# Editing a minibinder against a ChrR-like cupin

The target was a bacterial ChrR-like cupin domain-containing protein.

Target sequence: MTATYRYLPDLHQEAAVQPDGILSRVLHNEGGVRTVIFAFDAGQELTEHTASRPATLQVLSGAGTLRLGPDTLEARPGTWAYMPAGLVHAIRAESPLTLLLTLLPKETPA

Starting minibinder: MELIEELSIRLPGGKRMVVATYRENGKYIIFVYEAPNPSLPPDVEEIDEETAEKLRRKSEEILRR

Here is the predicted structure of the unmutated complex.
Amino acid sequence: MTATYRYLPDLHQEAAVQPDGILSRVLHNEGGVRTVIFAFDAGQELTEHTASRPATLQVLSGAGTLRLGPDTLEARPGTWAYMPAGLVHAIRAESPLTLLLTLLPKETPA
Amino acid sequence: MELIEELSIRLPGGKRMVVATYRENGKYIIFVYEAPNPSLPPDVEEIDEETAEKLRRKSEEILRR
């Protein structure tokens, strides 16, 4: 039995920056994993919030600022971060910014 | 119902116009509403009936304008 897979040859083709906007699009939502691509116009921001699931974040293009807990960090192509559930975070686009967010299954307390 | 796509556009006065596309039972349902904050990525795959009705009412208000 062959498991169903998801294949996207070029993530840069999955979302386009919209004037004065933030676009998000779910690319995959199976097997306890949800993958969402975001495209921010310059100056757009997702303000401080938390998620109940851990996630990874990967910057595909553009430049911006990540706030992860108390820290302010650079976002640029190749930036990758792991965010545990409950971590306060925010994202601000300094230029048009594209990033990939992957929500993972909830952690089991040790 | 499952969120498929969301577009959030900044409006004058600091509000945002949101167009959110959901999928349910092989059909697509679109809500259009104003929100006070930028759209946030939800960690929730589905919304319950209460939330869906709230978004539907907000959408109807917008479309009547």

All structures and binding outcomes here came from computation, not measurement.

## Round 1: Glu5 to Gln, Pro38 to Ala

Predicted affinity rose over the starting design, and this pair of edits became the baseline. In the binder's first strand, Gln5 lay against target Leu23 and Arg25 as the glutamate had, minus the charge. In the binder's loop, Ala38 gave up the proline's faint contacts. Neither change obviously explained the gain.

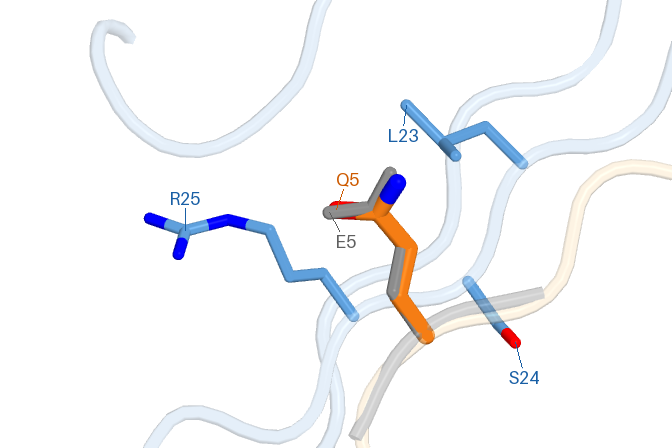
Glu5 to Gln, with the old side chain gray, the new one orange, and target Leu23, Ser24 and Arg25 blue. Each close-up shows one of several predicted models, with close polar atoms joined by dashes; the text goes by what most predictions agree on, which may be fewer bonds.

## Round 2: Arg16 to Phe, Leu40 to Tyr

This variant came out behind in the prediction. Tyr40 reached from the loop to target Leu46 and His49, whereas leucine had made no steady contact. But Phe16, in the second strand, lost the arginine's hydrogen bond to target Gln44, and binder Arg10 lost its salt bridge to target Asp20. Those polar losses may have outweighed the new packing.

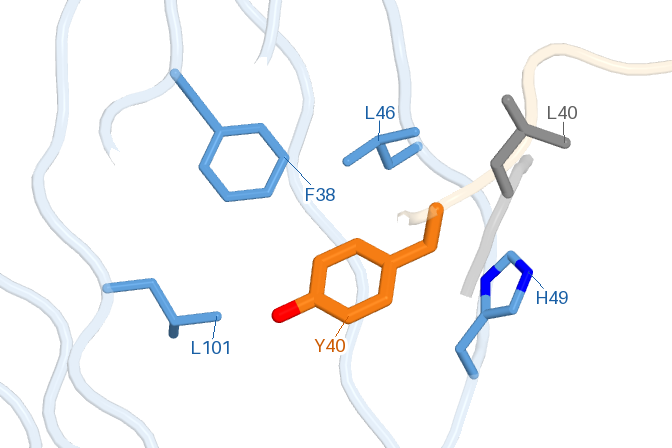
Leu40 to Tyr, beside target Phe38, Leu46 and His49.

## Round 3: Leu7 to Ser, Pro42 to Thr, Val44 to Asp

The result was inferior by the score. Ser7 only grazed target Gln18 and Leu23, where leucine had rested, and Thr42 kept target Phe38 but let go of His49 and Leu101. Asp44 gained a hydrogen bond to target Ser52 and a salt bridge to Arg53, apparently too little to repay the lost nonpolar contact.

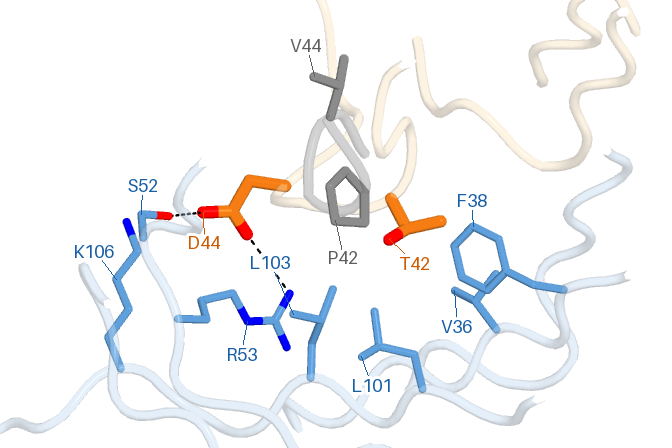
Pro42 to Thr and Val44 to Asp, with target Phe38, Ser52, Arg53 and Leu101.

## Round 4: Leu7 to Pro, Ser8 to Ala, Leu40 to Ala

By the model, this design was far less likely to bind, and it could not be placed reliably on the target. Proline was the likeliest cause. It lacks an amide hydrogen and distorts strands, and here it sat beside the backbone pairing between binder residue 8 and target Ile22.

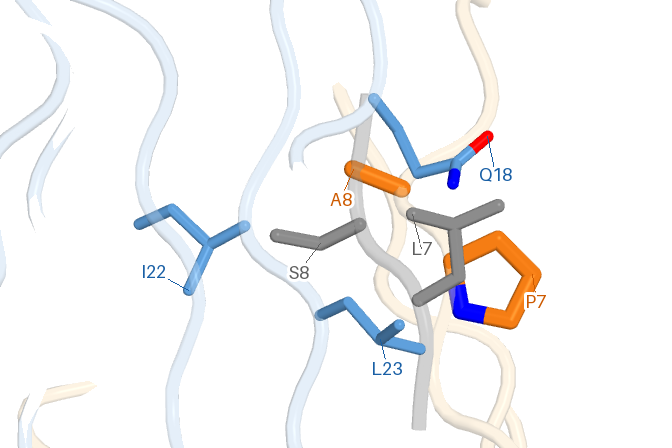
Leu7 to Pro and Ser8 to Ala, laid onto the earlier pose beside target Gln18, Ile22 and Leu23.

## Round 5: Pro36 to Asp, Asn37 to Lys, Leu40 to Tyr, Glu45 to Asp

These loop edits came out ahead in the prediction and were all kept. Unlike the leucine, Tyr40 settled among target Leu46, Thr47, His49 and His89, hydrogen bonding to the backbone of all but His49. A ring tipped with a hydroxyl suits such a partly polar site and plausibly drove the gain, although it was not tested alone.

Binder Asp45 kept the salt bridge to target Arg53 but no longer leaned on Arg34. Lys37 brushed target Thr47, and Asp36 made no lasting contact.

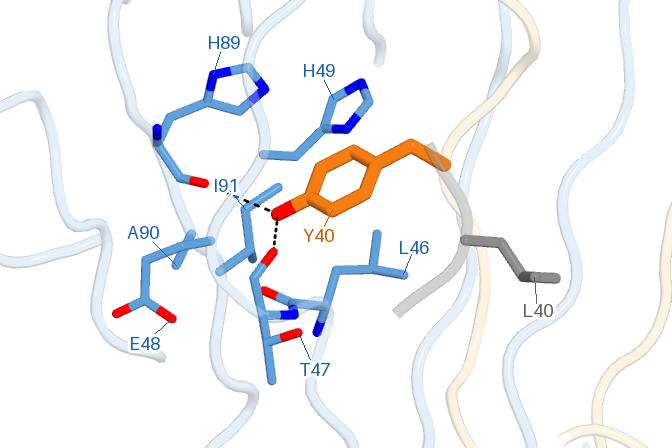
Leu40 to Tyr, among target Leu46, Thr47, His49 and His89.

## Round 6: Arg16 to Phe, Tyr28 to Thr, Ser59 to Thr

Predicted affinity held about level, so the baseline stayed. Phe16 again gave up the hydrogen bond to target Gln44, and binder Tyr40 lost its bond to the backbone of target His89. Positions 28 and 59 lay outside the interface before and after. Neither bond seemed indispensable.

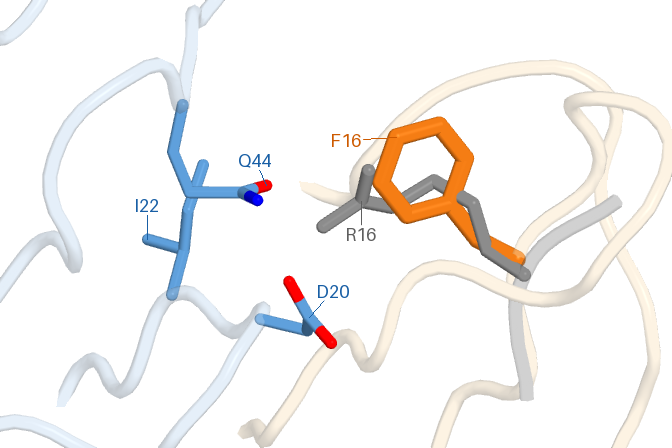
Arg16 to Phe, near target Asp20, Ile22 and Gln44.

## Round 7: Ile4 to Leu, Gln5 to Glu, Pro41 to Gly

With these edits, predicted affinity fell. Leu4 preserved the backbone pairing with target Val26, and Glu5 lay against target Leu23 and Arg25. Gly41 lost the proline's contact with target Phe38, while binder Tyr40 picked up that contact but lost its hydrogen bonds to the target backbone. A more flexible loop may have seated the tyrosine less well.

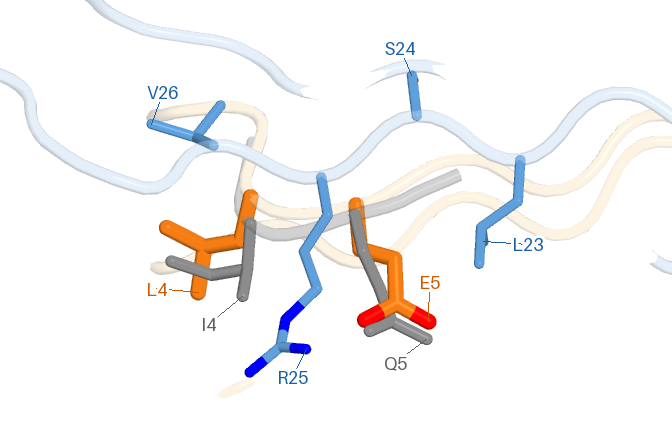
Gln5 to Glu and Ile4 to Leu, along target Leu23 through Val26.

## Round 8: Lys37 to Ala, Tyr40 to Ile, Asp45 to Glu

This design was far inferior by the score. Ile40, with neither ring nor hydroxyl, retained none of the tyrosine's contacts, and Ala37 lost a light touch on target Thr47. Binder Glu45 still paired with target Arg53 and regained Arg34, leaving the missing tyrosine as the most plausible explanation.

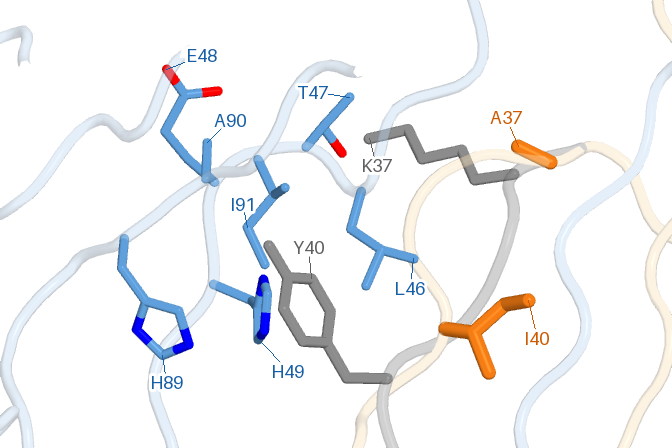
Tyr40 to Ile and Lys37 to Ala, with target Leu46, Thr47, His49 and His89.

## Round 9: Glu6 to Val, Leu7 to Val, Ile9 to Thr

The model rated this variant less likely to bind. Val6 kept the backbone bond to target Ser24, Val7 still met target Gln18 and Leu23, and Thr9 rested on target Gly21. Farther away, binder Asp45 lost its salt bridge to target Arg53. The local contacts offered no clear reason for the decline.

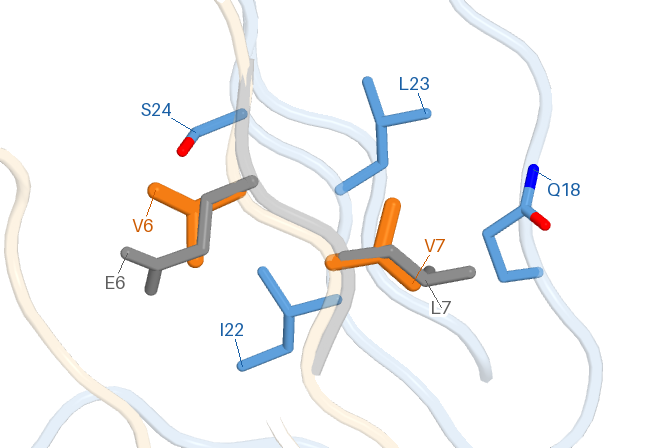
Leu7 to Val and Glu6 to Val, opposite target Gln18, Leu23 and Ser24.

## Round 10: Arg16 to Phe, Ile30 to Thr, Pro41 to Asn

This combination was superior by the score and became the baseline. The edited residues gained nothing directly: Phe16 lost the hydrogen bond to target Gln44, Asn41 lost the contact with target Phe38, and position 30 remained off the interface.

Binder Tyr40, however, rearranged its contacts. It exchanged bonds to the backbone of target Leu46 and Thr47 for packing against Phe38, a hydrogen bond to His89 and another from its own backbone to His49. Replacing the neighboring proline may have allowed a better fit, but no edit was isolated.

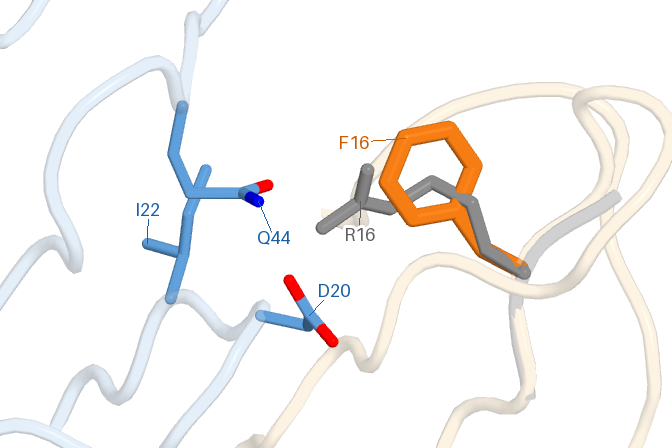
Arg16 to Phe, with target Asp20, Ile22 and Gln44.

## Round 11: Glu6 to Gln, Tyr40 to Gln, Asp43 to Met, Asp45 to Glu

Predicted affinity fell steeply. Gln6 maintained the strand pairing, but Gln40 held none of the tyrosine's contacts. Met43 traded the aspartate's hydrogen bonds with target Ser52 for packing around Leu101 and Leu103. Binder Glu45 lost the hold that Asp45 had by then on target Asn29 and Arg34. The damage probably came from several loop anchors failing together.

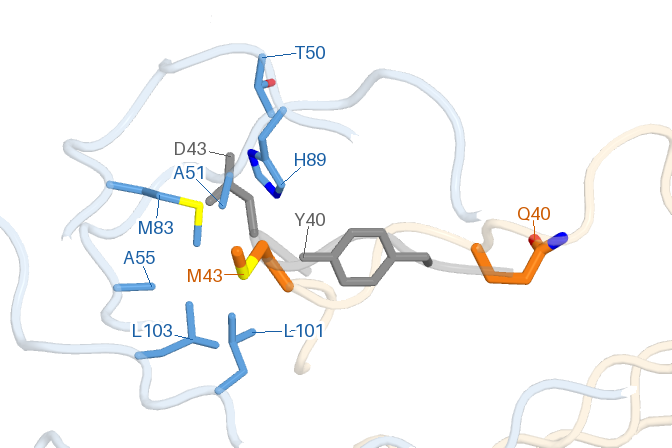
Asp43 to Met and Tyr40 to Gln near target Ala51, His89 and Leu101, with the old binder laid onto the new pose.

## Round 12: Phe16 to Arg, Pro42 to Phe, Asp45 to Glu

The prediction put this variant behind the baseline. Arg16 recovered its bond to target Gln44, and binder Glu45 bridged to target Arg53. Phe42 reached more hydrophobic residues than proline but lost the backbone bond to target Arg34, while binder Tyr40 lost its contacts with target His89. The added ring may have crowded the tyrosine.

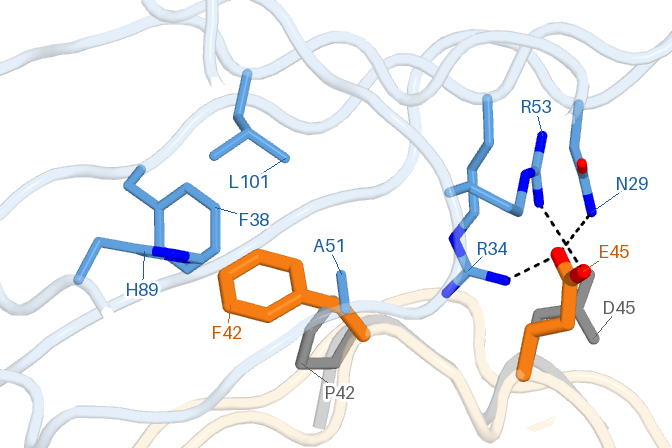
Pro42 to Phe and Asp45 to Glu, with target Arg34, Phe38, Arg53 and Leu101.

## Round 13: Ile4 to Leu, Glu6 to Tyr, Ser8 to Ala

Binding became much less likely, by the model. The edited positions all kept their backbone bonds, to target Val26, Ser24 and Ile22 respectively. Yet binder Tyr40 lost target His89 and its packing against His49. How the strand edits disturbed the loop was unclear, but intact pairing was evidently not enough.

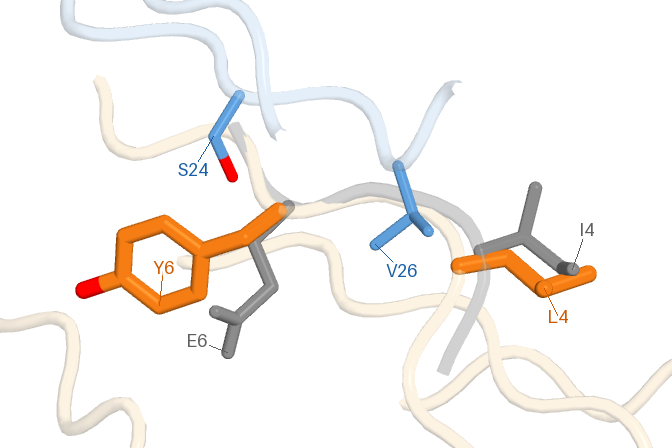
Ile4 to Leu and Glu6 to Tyr, beside target Ser24 and Val26.

## Round 14: Glu2 to Asp, Leu3 to Val, Arg10 to Lys, Asp43 to Arg

These edits came out far behind in the prediction. Val3 and Lys10 behaved like their predecessors, and Asp2 added a salt bridge to target Arg34. Arg43, however, left target Ser52 for His49 and Leu101, and binder Tyr40 lost its bonds to both target histidines. A long cation seemed a poor substitute for a short hydrogen-bond acceptor.

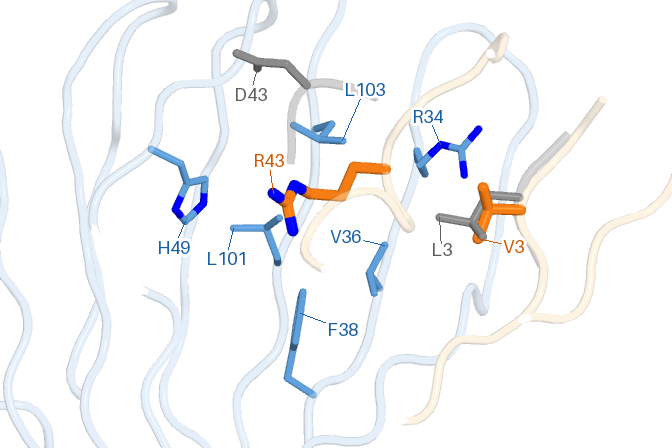
Asp43 to Arg and Leu3 to Val near target Arg34, His49 and Leu101, with the old binder laid onto the new pose.

## Round 15: Ile4 to Lys, Ser8 to Met, Asp43 to Phe

Here predicted affinity dropped sharply. The strand stayed paired, and Met8 added side-chain contact with target Ile22. Phe43 gave up the bonds to target Ser52 and lay against a patch that included His49 and His89, where binder Tyr40 lost its packing. The two rings may have competed for one site.

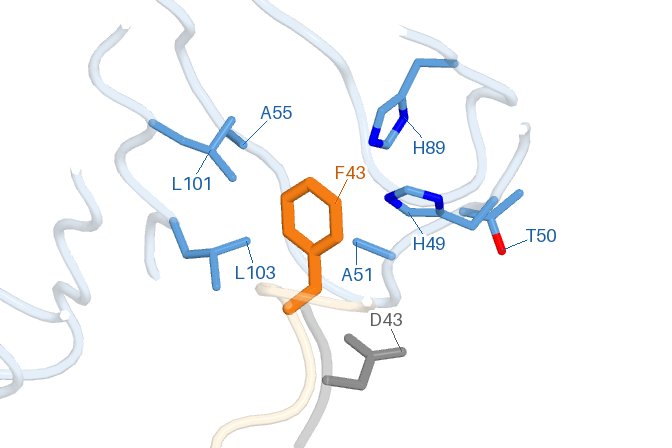
Asp43 to Phe, among target His49, Ala51, His89, Leu101 and Leu103.

## Round 16: Glu6 to Asp, Arg10 to Val, Lys37 to His, Asp45 to Tyr

By the score, this variant was far inferior. Asp6 and Val10 kept their backbone bonds, while His37 made no steady contact. Tyr45 still lay against target Arg34 but lacked the aspartate's bond to Asn29. Binder Val44 lost its backbone bond to target Arg34, and Tyr40 parted from target His89, suggesting a wider loosening of the loop.

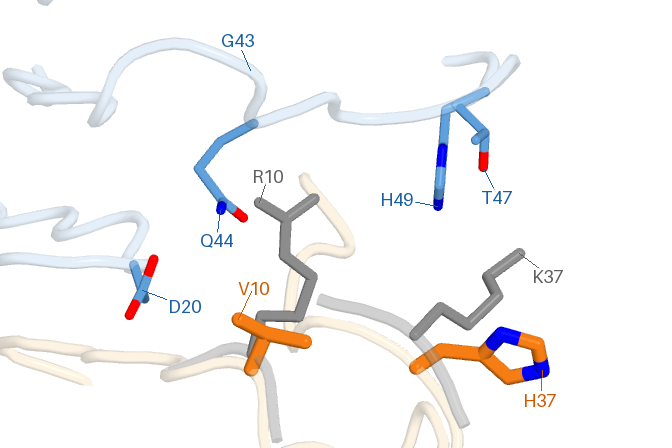
Arg10 to Val and Lys37 to His, with target Asp20, Gln44 and Thr47.

## Round 17: Glu6 to Tyr, Leu7 to Ile, Ile9 to Tyr

The model judged this design far less likely to bind. Tyr6 and Ile7 preserved the earlier contacts, and Tyr9 hydrogen bonded to target Gln18, which Ile9 had only skimmed. Meanwhile binder Tyr40 came away from target Leu46 and His49. A bulkier strand may have shifted the binder at the loop's expense.

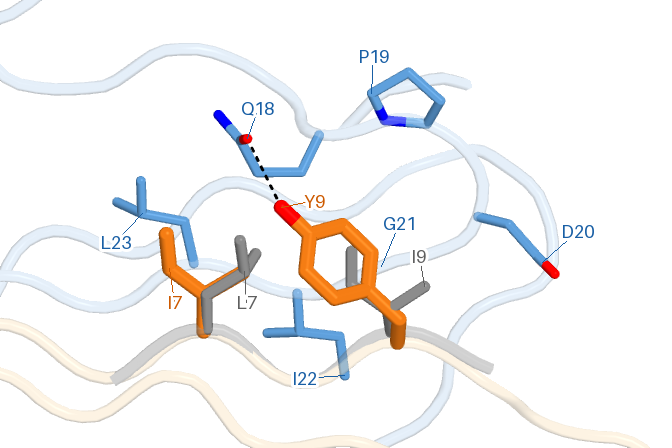
Leu7 to Ile and Ile9 to Tyr, along target Gln18 through Leu23.

## Round 18: Ala38 to Val, Asp43 to Glu

This pair brought a large fall in predicted affinity. Val38 made firmer contact with target Leu46, and Glu43 retained the hydrogen bonds to target Ser52. Even so, binder Tyr40 lost its bonds to target His49 and His89. Either slightly larger side chain could have nudged the loop out of position.

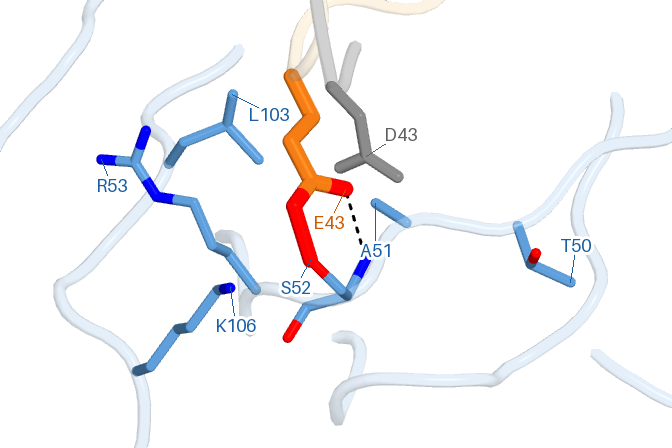
Asp43 to Glu, beside target Ala51, Ser52 and Arg53.

## Round 19: Gln5 to Glu, Leu7 to Ile, Ile29 to Gly, Asp45 to Glu

The variant landed far behind in the prediction. Binder Glu45 added salt bridges to target Arg34 and Arg53, and Ile7 matched the leucine's contacts. However, Glu5 loosened from target Arg25, and binder Tyr40 again lost its bonds to the target histidines. Position 29 had no steady target contact, but glycine there may have weakened the binder's own third strand.

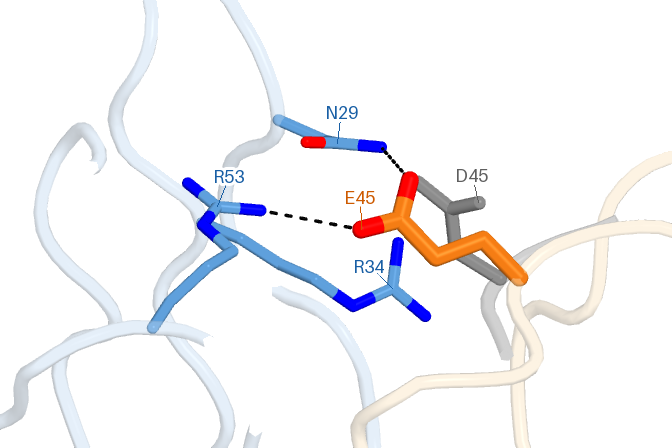
Asp45 to Glu, with target Asn29, Arg34 and Arg53.

## The best design and what the target favored

The round 10 design was the best, far ahead of the start in the prediction and with a confidently modelled interface. It carried Gln5 and Ala38 from round 1; Asp36, Lys37, Tyr40 and Asp45 from round 5; and Phe16, Thr30 and Asn41 from round 10.

Final sequence: MELIQELSIRLPGGKFMVVATYRENGKYITFVYEADKASYNPDVDEIDEETAEKLRRKSEEILRR

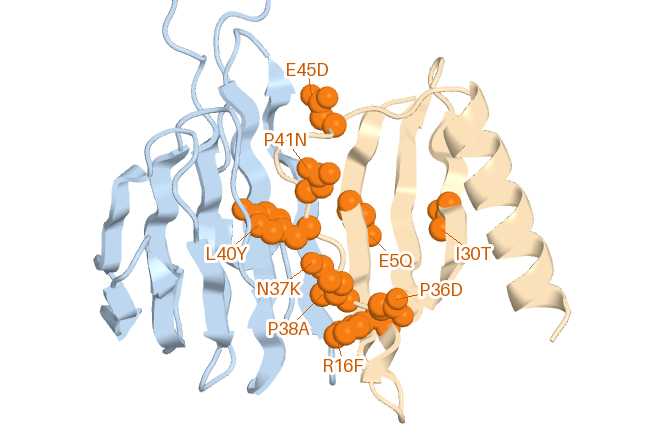
The final complex, with the target pale blue, the binder pale orange and side chains changed from the start as orange spheres.

The predictions favored a grip in two parts. One was a strand, with binder positions 4, 6, 8 and 10 pairing through their backbones with target Val26, Ser24, Ile22 and Asp20. The favored side chains between them were a neutral Gln5 against target Arg25 and a hydrophobic Leu7 against target Gln18 and Leu23.

The other was a closely fitted loop. Here the predictions favored tyrosine at 40, offering a ring and hydrogen bonds to the site formed by target Phe38, Leu46, His49 and His89. They also favored a compact Pro42 against target Ala51 and Leu103, and short aspartates at 43 and 45 for target Ser52 and Asn29. The binder backbone at 42 and 44 held target Arg34.

Although edits always came in groups, the pattern argued against proline in the pairing strand, replacing Tyr40, and enlarging binder residues 42, 43 or 45. Extra packing or salt bridges never raised predicted affinity in a variant where Tyr40 had lost contact with target His89.